# Fitting a nanobody to a strand and helix of acylphosphatase

How can a binder grip a surface where greasy side chains lie among charged ones? This site on an Archaeoglobales acylphosphatase poses that problem: a strand and a helix offer leucine and valine amid lysine, arginine and acidic residues. Every structure and effect described here is computed, not measured.

Target: MRVEVYVEGVVQGVGFRYFTQRIAKEIGIKGFVKNLADGRVYIVADGDEEQLDKFLSYIKKGSRSSIVRRVEVREIEESEKFENFNIRF

Starting nanobody: QVQLQESGGGSVQAGGSLKLSCAASGRSISKLDVGWFRQAPGQDREFVATIYRFFGTRYADSVKGRFTISRDNAKNTGYLQMNSLKPEDTAVYYCAADEAGHFGLPVKLTYWGQGTQVTVSS

Structure prediction before any mutation:
Amino acid sequence: MRVEVYVEGVVQGVGFRYFTQRIAKEIGIKGFVKNLADGRVYIVADGDEEQLDKFLSYIKKGSRSSIVRRVEVREIEESEKFENFNIRF
Amino acid sequence: QVQLQESGGGSVQAGGSLKLSCAASGRSISKLDVGWFRQAPGQDREFVATIYRFFGTRYADSVKGRFTISRDNAKNTGYLQMNSLKPEDTAVYYCAADEAGHFGLPVKLTYWGQGTQVTVSS
């Protein structure tokens, strides 16, 4: 299952992308994370339902220096194959 | 369209327990965020608990540790286990649901049941 995630809050410049990558690798989530120009963080996450539930529970909590105010999740079709979890621009 | 039907309300003495059920139809409950709200006479509707598809559970402070929200996907039914009930828990309890995928405030739930009465006597 693949989801796209928009994270809103104090989430840029606070180590949130590195936190996201670390958690994704620990759980086995594939995909990427990037900052958006509007101040949000965008994530594409590929995993089974149990992996995604665990991953998203960490995302809503956020990193020590971040403040996560809103999270939006949508299921999307698999079009790009991911072998790792990377930080993108 | 999602339809919700509450059941399991009734009268109980303080310290007692009740389990409310919320039967869903029109959509699989596994694809929904499900919540419980309550309204006592002359008061505004009050948030009780939510179980999210993706974000776990959330409870009002007034019920935390006493109430447990859950769901059974096979029965397409949500539940609210209410333990250590107090007279101030007396209210009409509403099941509510929404399409999953939104975490944050305010809690937005679009579909509502008709409610079930819970009465706790001292």

Numbering runs sequentially along each chain, with no antibody scheme. Initially, binder K31 and R53 form salt bridges with target glutamates, CDR2 lies against helix and strand, and CDR3 runs along the strand. Each variant is compared with the reference, the best design so far.

## Variant 1

Problem: Is G56Q predicted to be good or bad for binding?

Solution: Bad. Binder G56 in CDR2 has no stable target contact, yet with glutamine no reliable pose emerges. The loop may need glycine's small size or backbone freedom.

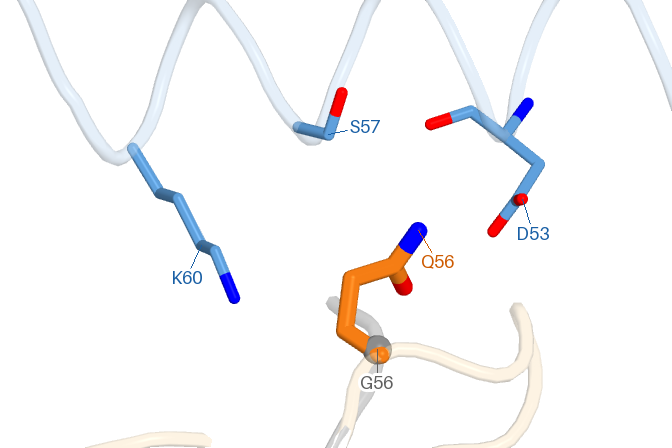
G56Q overlaid on the reference pose near target D53, S57 and K60, with the old side chain gray, the new orange and target residues blue. Dashes in these pictures mark polar contacts in a single prediction; the text goes by what most predictions agree on, which may be fewer bonds.

## Variant 2

Problem: Evaluate F103Y: is the predicted binder better, worse or equivalent?

Solution: Better. Both rings at this CDR3 position rest against target K60 and V71, with a backbone hydrogen bond to V71. The unchanged contacts do not explain the gain. F103Y enters the reference.

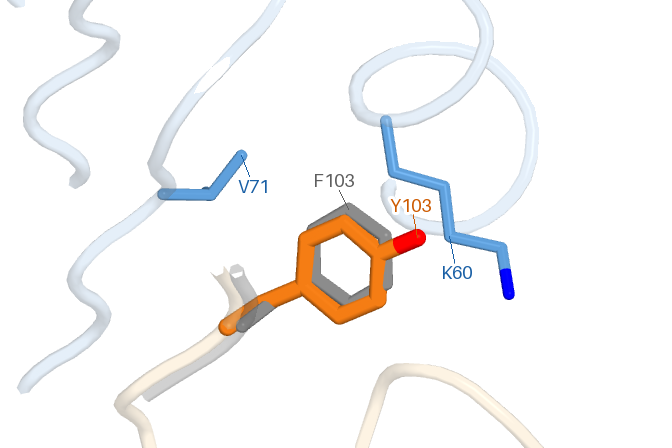
F103Y with target K60 and V71.

## Variant 3

Problem: Compared with the reference, does F55N improve predicted binding?

Solution: No, it declines sharply. Binder F55 in CDR2 covers target K60, V71 and V73, and its backbone hydrogen-bonds to K60. Asparagine leaves the pose uncertain, probably because a small polar group cannot cover the valines.

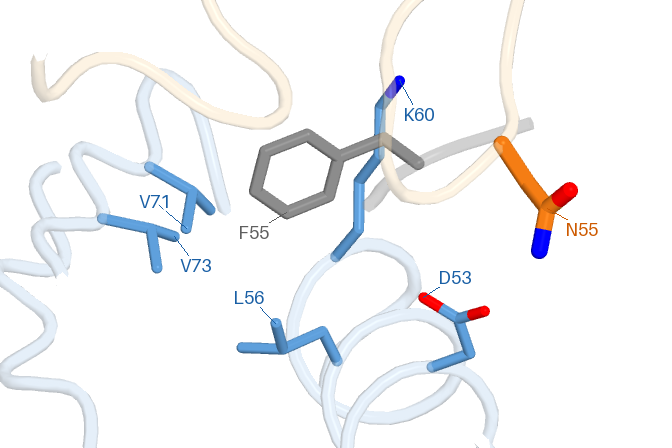
F55N with target D53, L56, K60, V71 and V73.

## Variant 4

Problem: Explain briefly how G101S changes predicted binding.

Solution: It boosts binding greatly. Glycine and serine both pair CDR3's backbone with target V73, while binder F55 loses its hydrogen bond to K60. These contacts do not account for the gain; serine may steady the loop. G101S is carried forward.

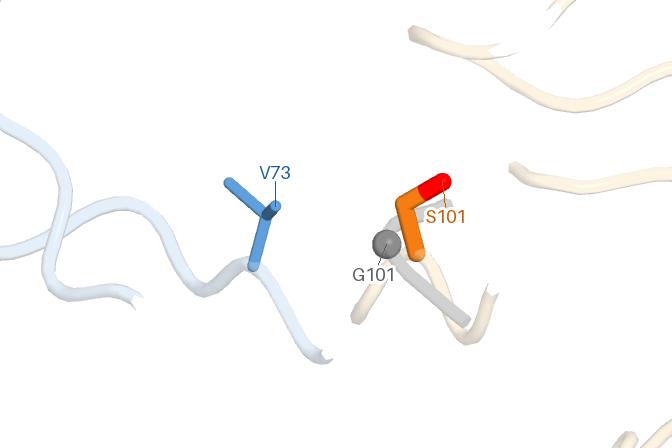
G101S with target V73.

## Variant 5

Problem: Before P106I is ordered, is it expected to hurt binding?

Solution: Yes, binding suffers. Binder P106 in CDR3 only grazes target R70, and isoleucine makes no lasting contact. Proline's ring restricts the backbone, so its value may lie in shaping the loop.

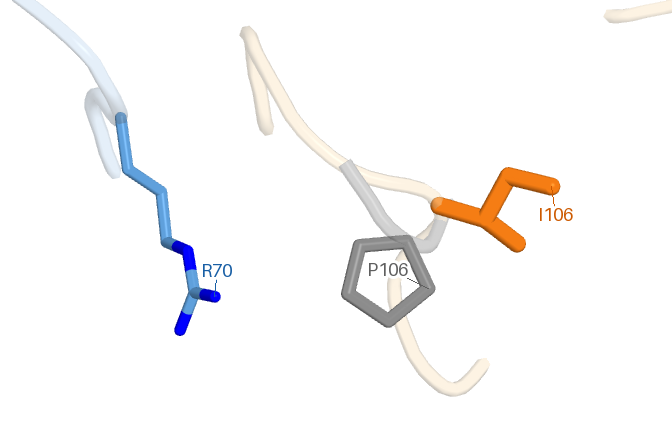
P106I with target R70.

## Variant 6

Problem: Does predicted binding get worse or better with Y103F?

Solution: Most likely neither. Phenylalanine keeps tyrosine's packing against target K60 and V71 and its backbone bond. With binder S101 present, the hydroxyl seems to matter little. The reference retains Y103.

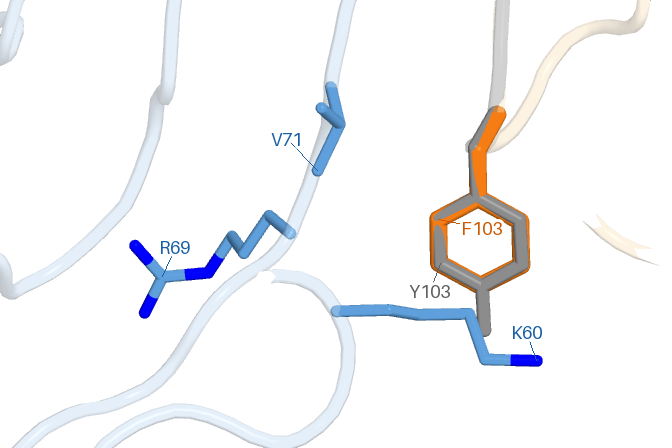
Y103F with target K60, R69 and V71.

## Variant 7

Problem: Is F55G good or bad for modelled binding?

Solution: Very bad. The binder's ring spans target L56, K60, V71 and V73; without it, the complex cannot be placed confidently. As with asparagine, lost hydrophobic cover is the likely cause.

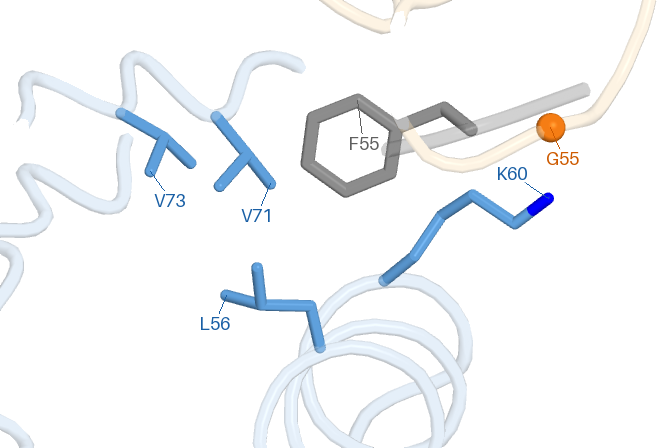
F55G overlaid on the reference pose, with target L56, K60, V71 and V73.

## Variant 8

Problem: Evaluate P106M: better, worse or equivalent in prediction?

Solution: Much worse. Proline's light touch on target R70 gives way to no dependable pose at all. Flexible methionine, like isoleucine, presumably fails to hold CDR3 in shape.

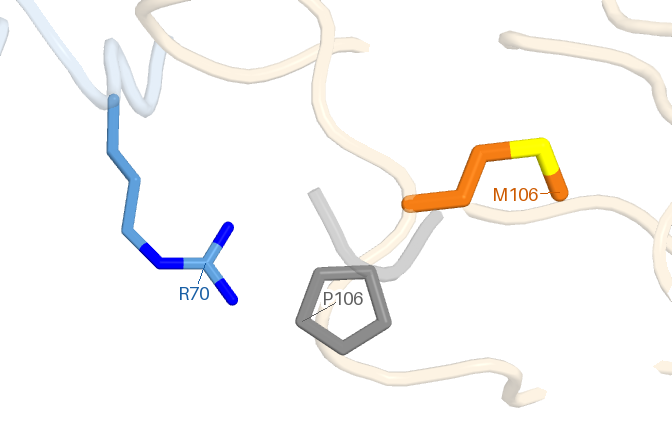
P106M overlaid on the reference pose, with target R70.

## Variant 9

Problem: Does L105D improve predicted binding over the reference?

Solution: No, it is on a par. This CDR3 residue hydrogen-bonds to target R70 through its backbone, as aspartate also does. The added negative charge forms no salt bridge, and L105 stays.

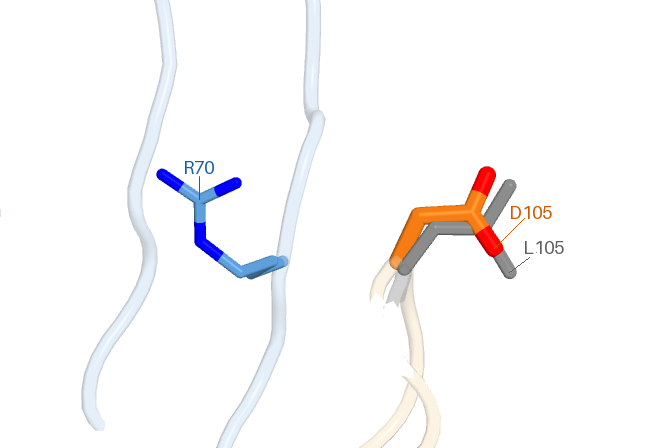
L105D with target R70.

## Variant 10

Problem: How does F54M change predicted binding?

Solution: It erodes binding severely. Methionine still meets target L56 and V73 from CDR2, as phenylalanine does, but binder Y103 loses its packing against V71. A flexible chain may seat the binder less firmly than a flat ring.

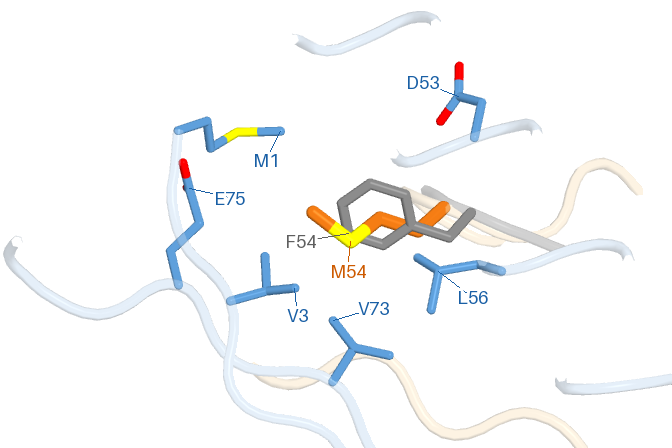
F54M with target M1, V3, D53, L56, V73 and E75.

## Variant 11

Problem: Before G104R is ordered, is it expected to hurt binding?

Solution: Yes, badly. Binder G104 in CDR3 just brushes target R69 and R70, whereas arginine presses against R70, bringing positive charges together. Binder F55 loses contact with target L56, and L105 its bond to R70. Repulsion, bulk or lost glycine flexibility could each contribute.

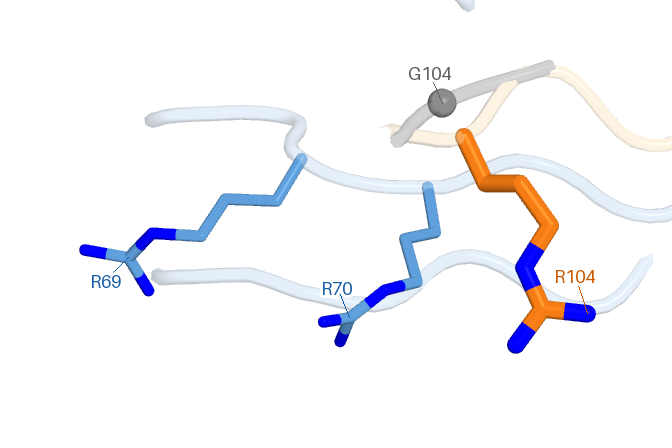
G104R with target R69 and R70.

## Variant 12

Problem: Is modelled binding worse or better with Y103R?

Solution: Much worse, most likely. Tyrosine lies against target K60 and V71, while arginine yields no trustworthy pose. It probably suffers both from lacking a ring and from placing positive charge near lysine.

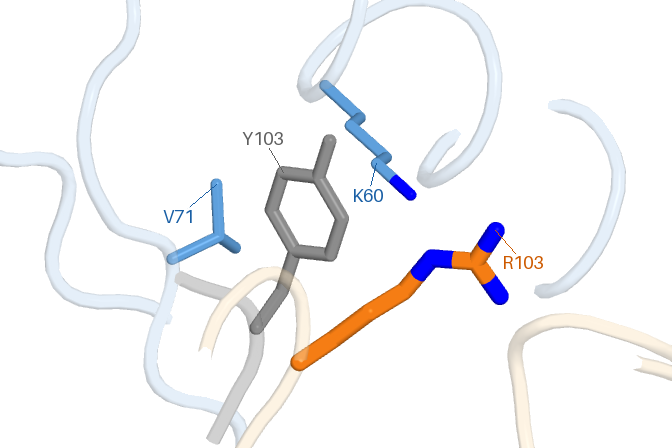
Y103R with target K60 and V71.

## Variant 13

Problem: Is F54W good or bad for predicted binding?

Solution: Good. Tryptophan keeps phenylalanine's contacts with target L56 and V73 and also reaches M1, E49, L52 and D53. The larger ring appears to fill more space between helix and strands, consistent with methionine's poor showing. F54W joins the reference.

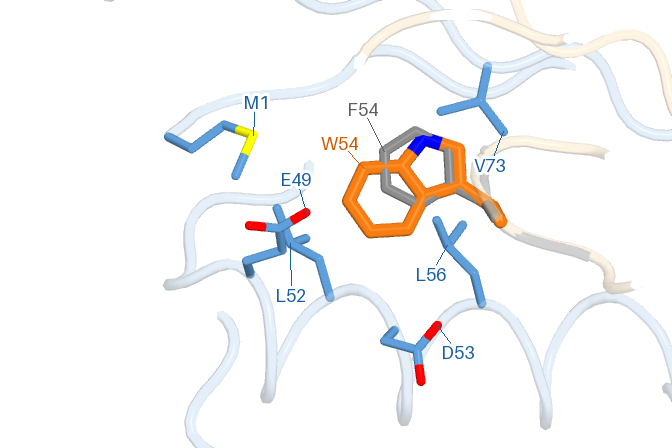
F54W with target M1, E49, L52, D53, L56 and V73.

## Variant 14

Problem: Evaluate L105V: is the modelled binder better, worse or equivalent?

Solution: Equivalent. Valine preserves the backbone hydrogen bond to target R70, as aspartate does, suggesting that this side chain matters little. The reference keeps L105.

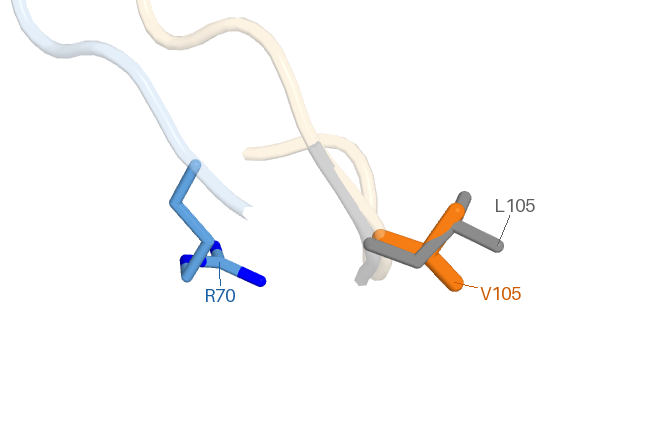
L105V with target R70.

## Variant 15

Problem: Compared with the reference, does Y103N improve predicted binding?

Solution: No, it falls steeply. Asparagine retains tyrosine's contacts and adds a hydrogen bond to target V71's backbone; it and binder H102 now touch target R70. However, binder F55, A100 and L105 lose contacts with target L56, R74 and R70, respectively. An aromatic ring seems necessary to seat the loops.

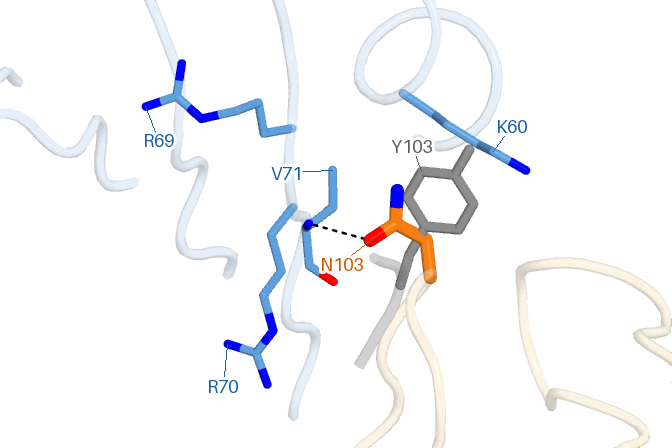
Y103N with target K60, R69, R70 and V71.

## Variant 16

Problem: What does P106A do to predicted binding?

Solution: It weakens binding greatly. Alanine skims target R70 as proline does, but binder F55 loses target L56 and binder L105 its bond to R70. Binder K108 also leaves R70, with no net benefit from separating their like charges. Small and large replacements both fare poorly, again implicating proline's backbone constraint.

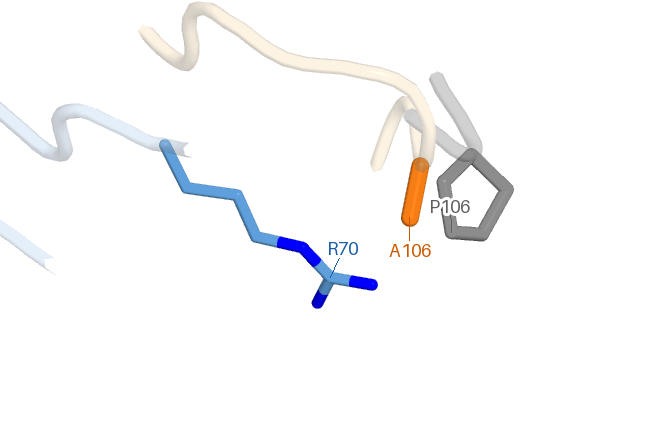
P106A with target R70.

## Variant 17

Problem: Before S101I is ordered, is it expected to hurt binding?

Solution: Yes, severely. The backbone bond to target V73 survives, and binder K108 moves away from target R70, neither of which explains the drop. Branched isoleucine may be too bulky or greasy where serine fits.

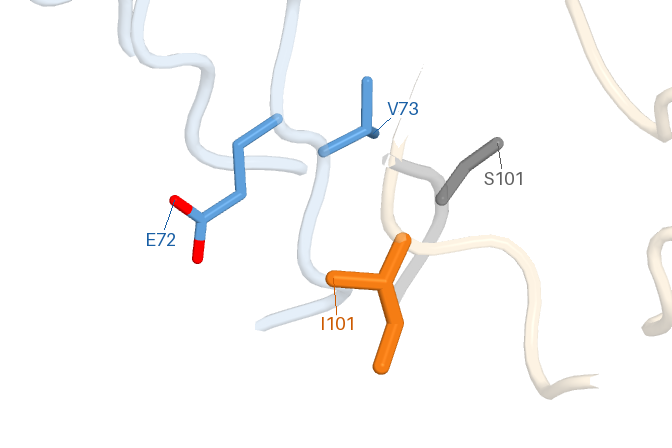
S101I with target E72 and V73.

## What this target wants

The best design carries F54W, G101S and F103Y. It has a confidently modelled interface and is predicted to bind far better than the start.

Final nanobody: QVQLQESGGGSVQAGGSLKLSCAASGRSISKLDVGWFRQAPGQDREFVATIYRWFGTRYADSVKGRFTISRDNAKNTGYLQMNSLKPEDTAVYYCAADEASHYGLPVKLTYWGQGTQVTVSS

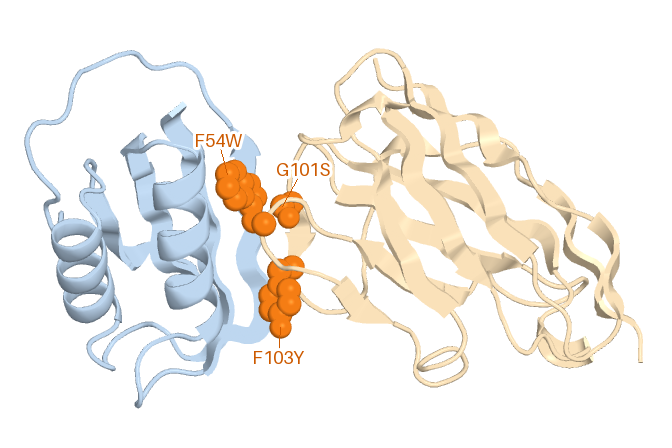
The final complex, with the target pale blue, the binder pale orange and the changed side chains as orange spheres.

The predictions favor three aromatic binder residues: tryptophan at 54 across target M1, L52, L56 and V73; phenylalanine at 55 over L56, K60, V71 and V73; and tyrosine or phenylalanine at 103 against K60 and V71. Every nonaromatic replacement tried at these positions is strongly disfavored.

They also favor a CDR3 that pairs its backbone with target V71 and V73, with serine at binder 101 rather than glycine or isoleucine, and proline at 106. Binder 105 accepts leucine, valine or aspartate. Binder K31 and R53 form salt bridges with target E75, though no variant tests their worth.

Finally, the predictions argue against glutamine in place of binder G56, and against arginine at binder 103 or 104, beside the target's positively charged K60, R69 and R70.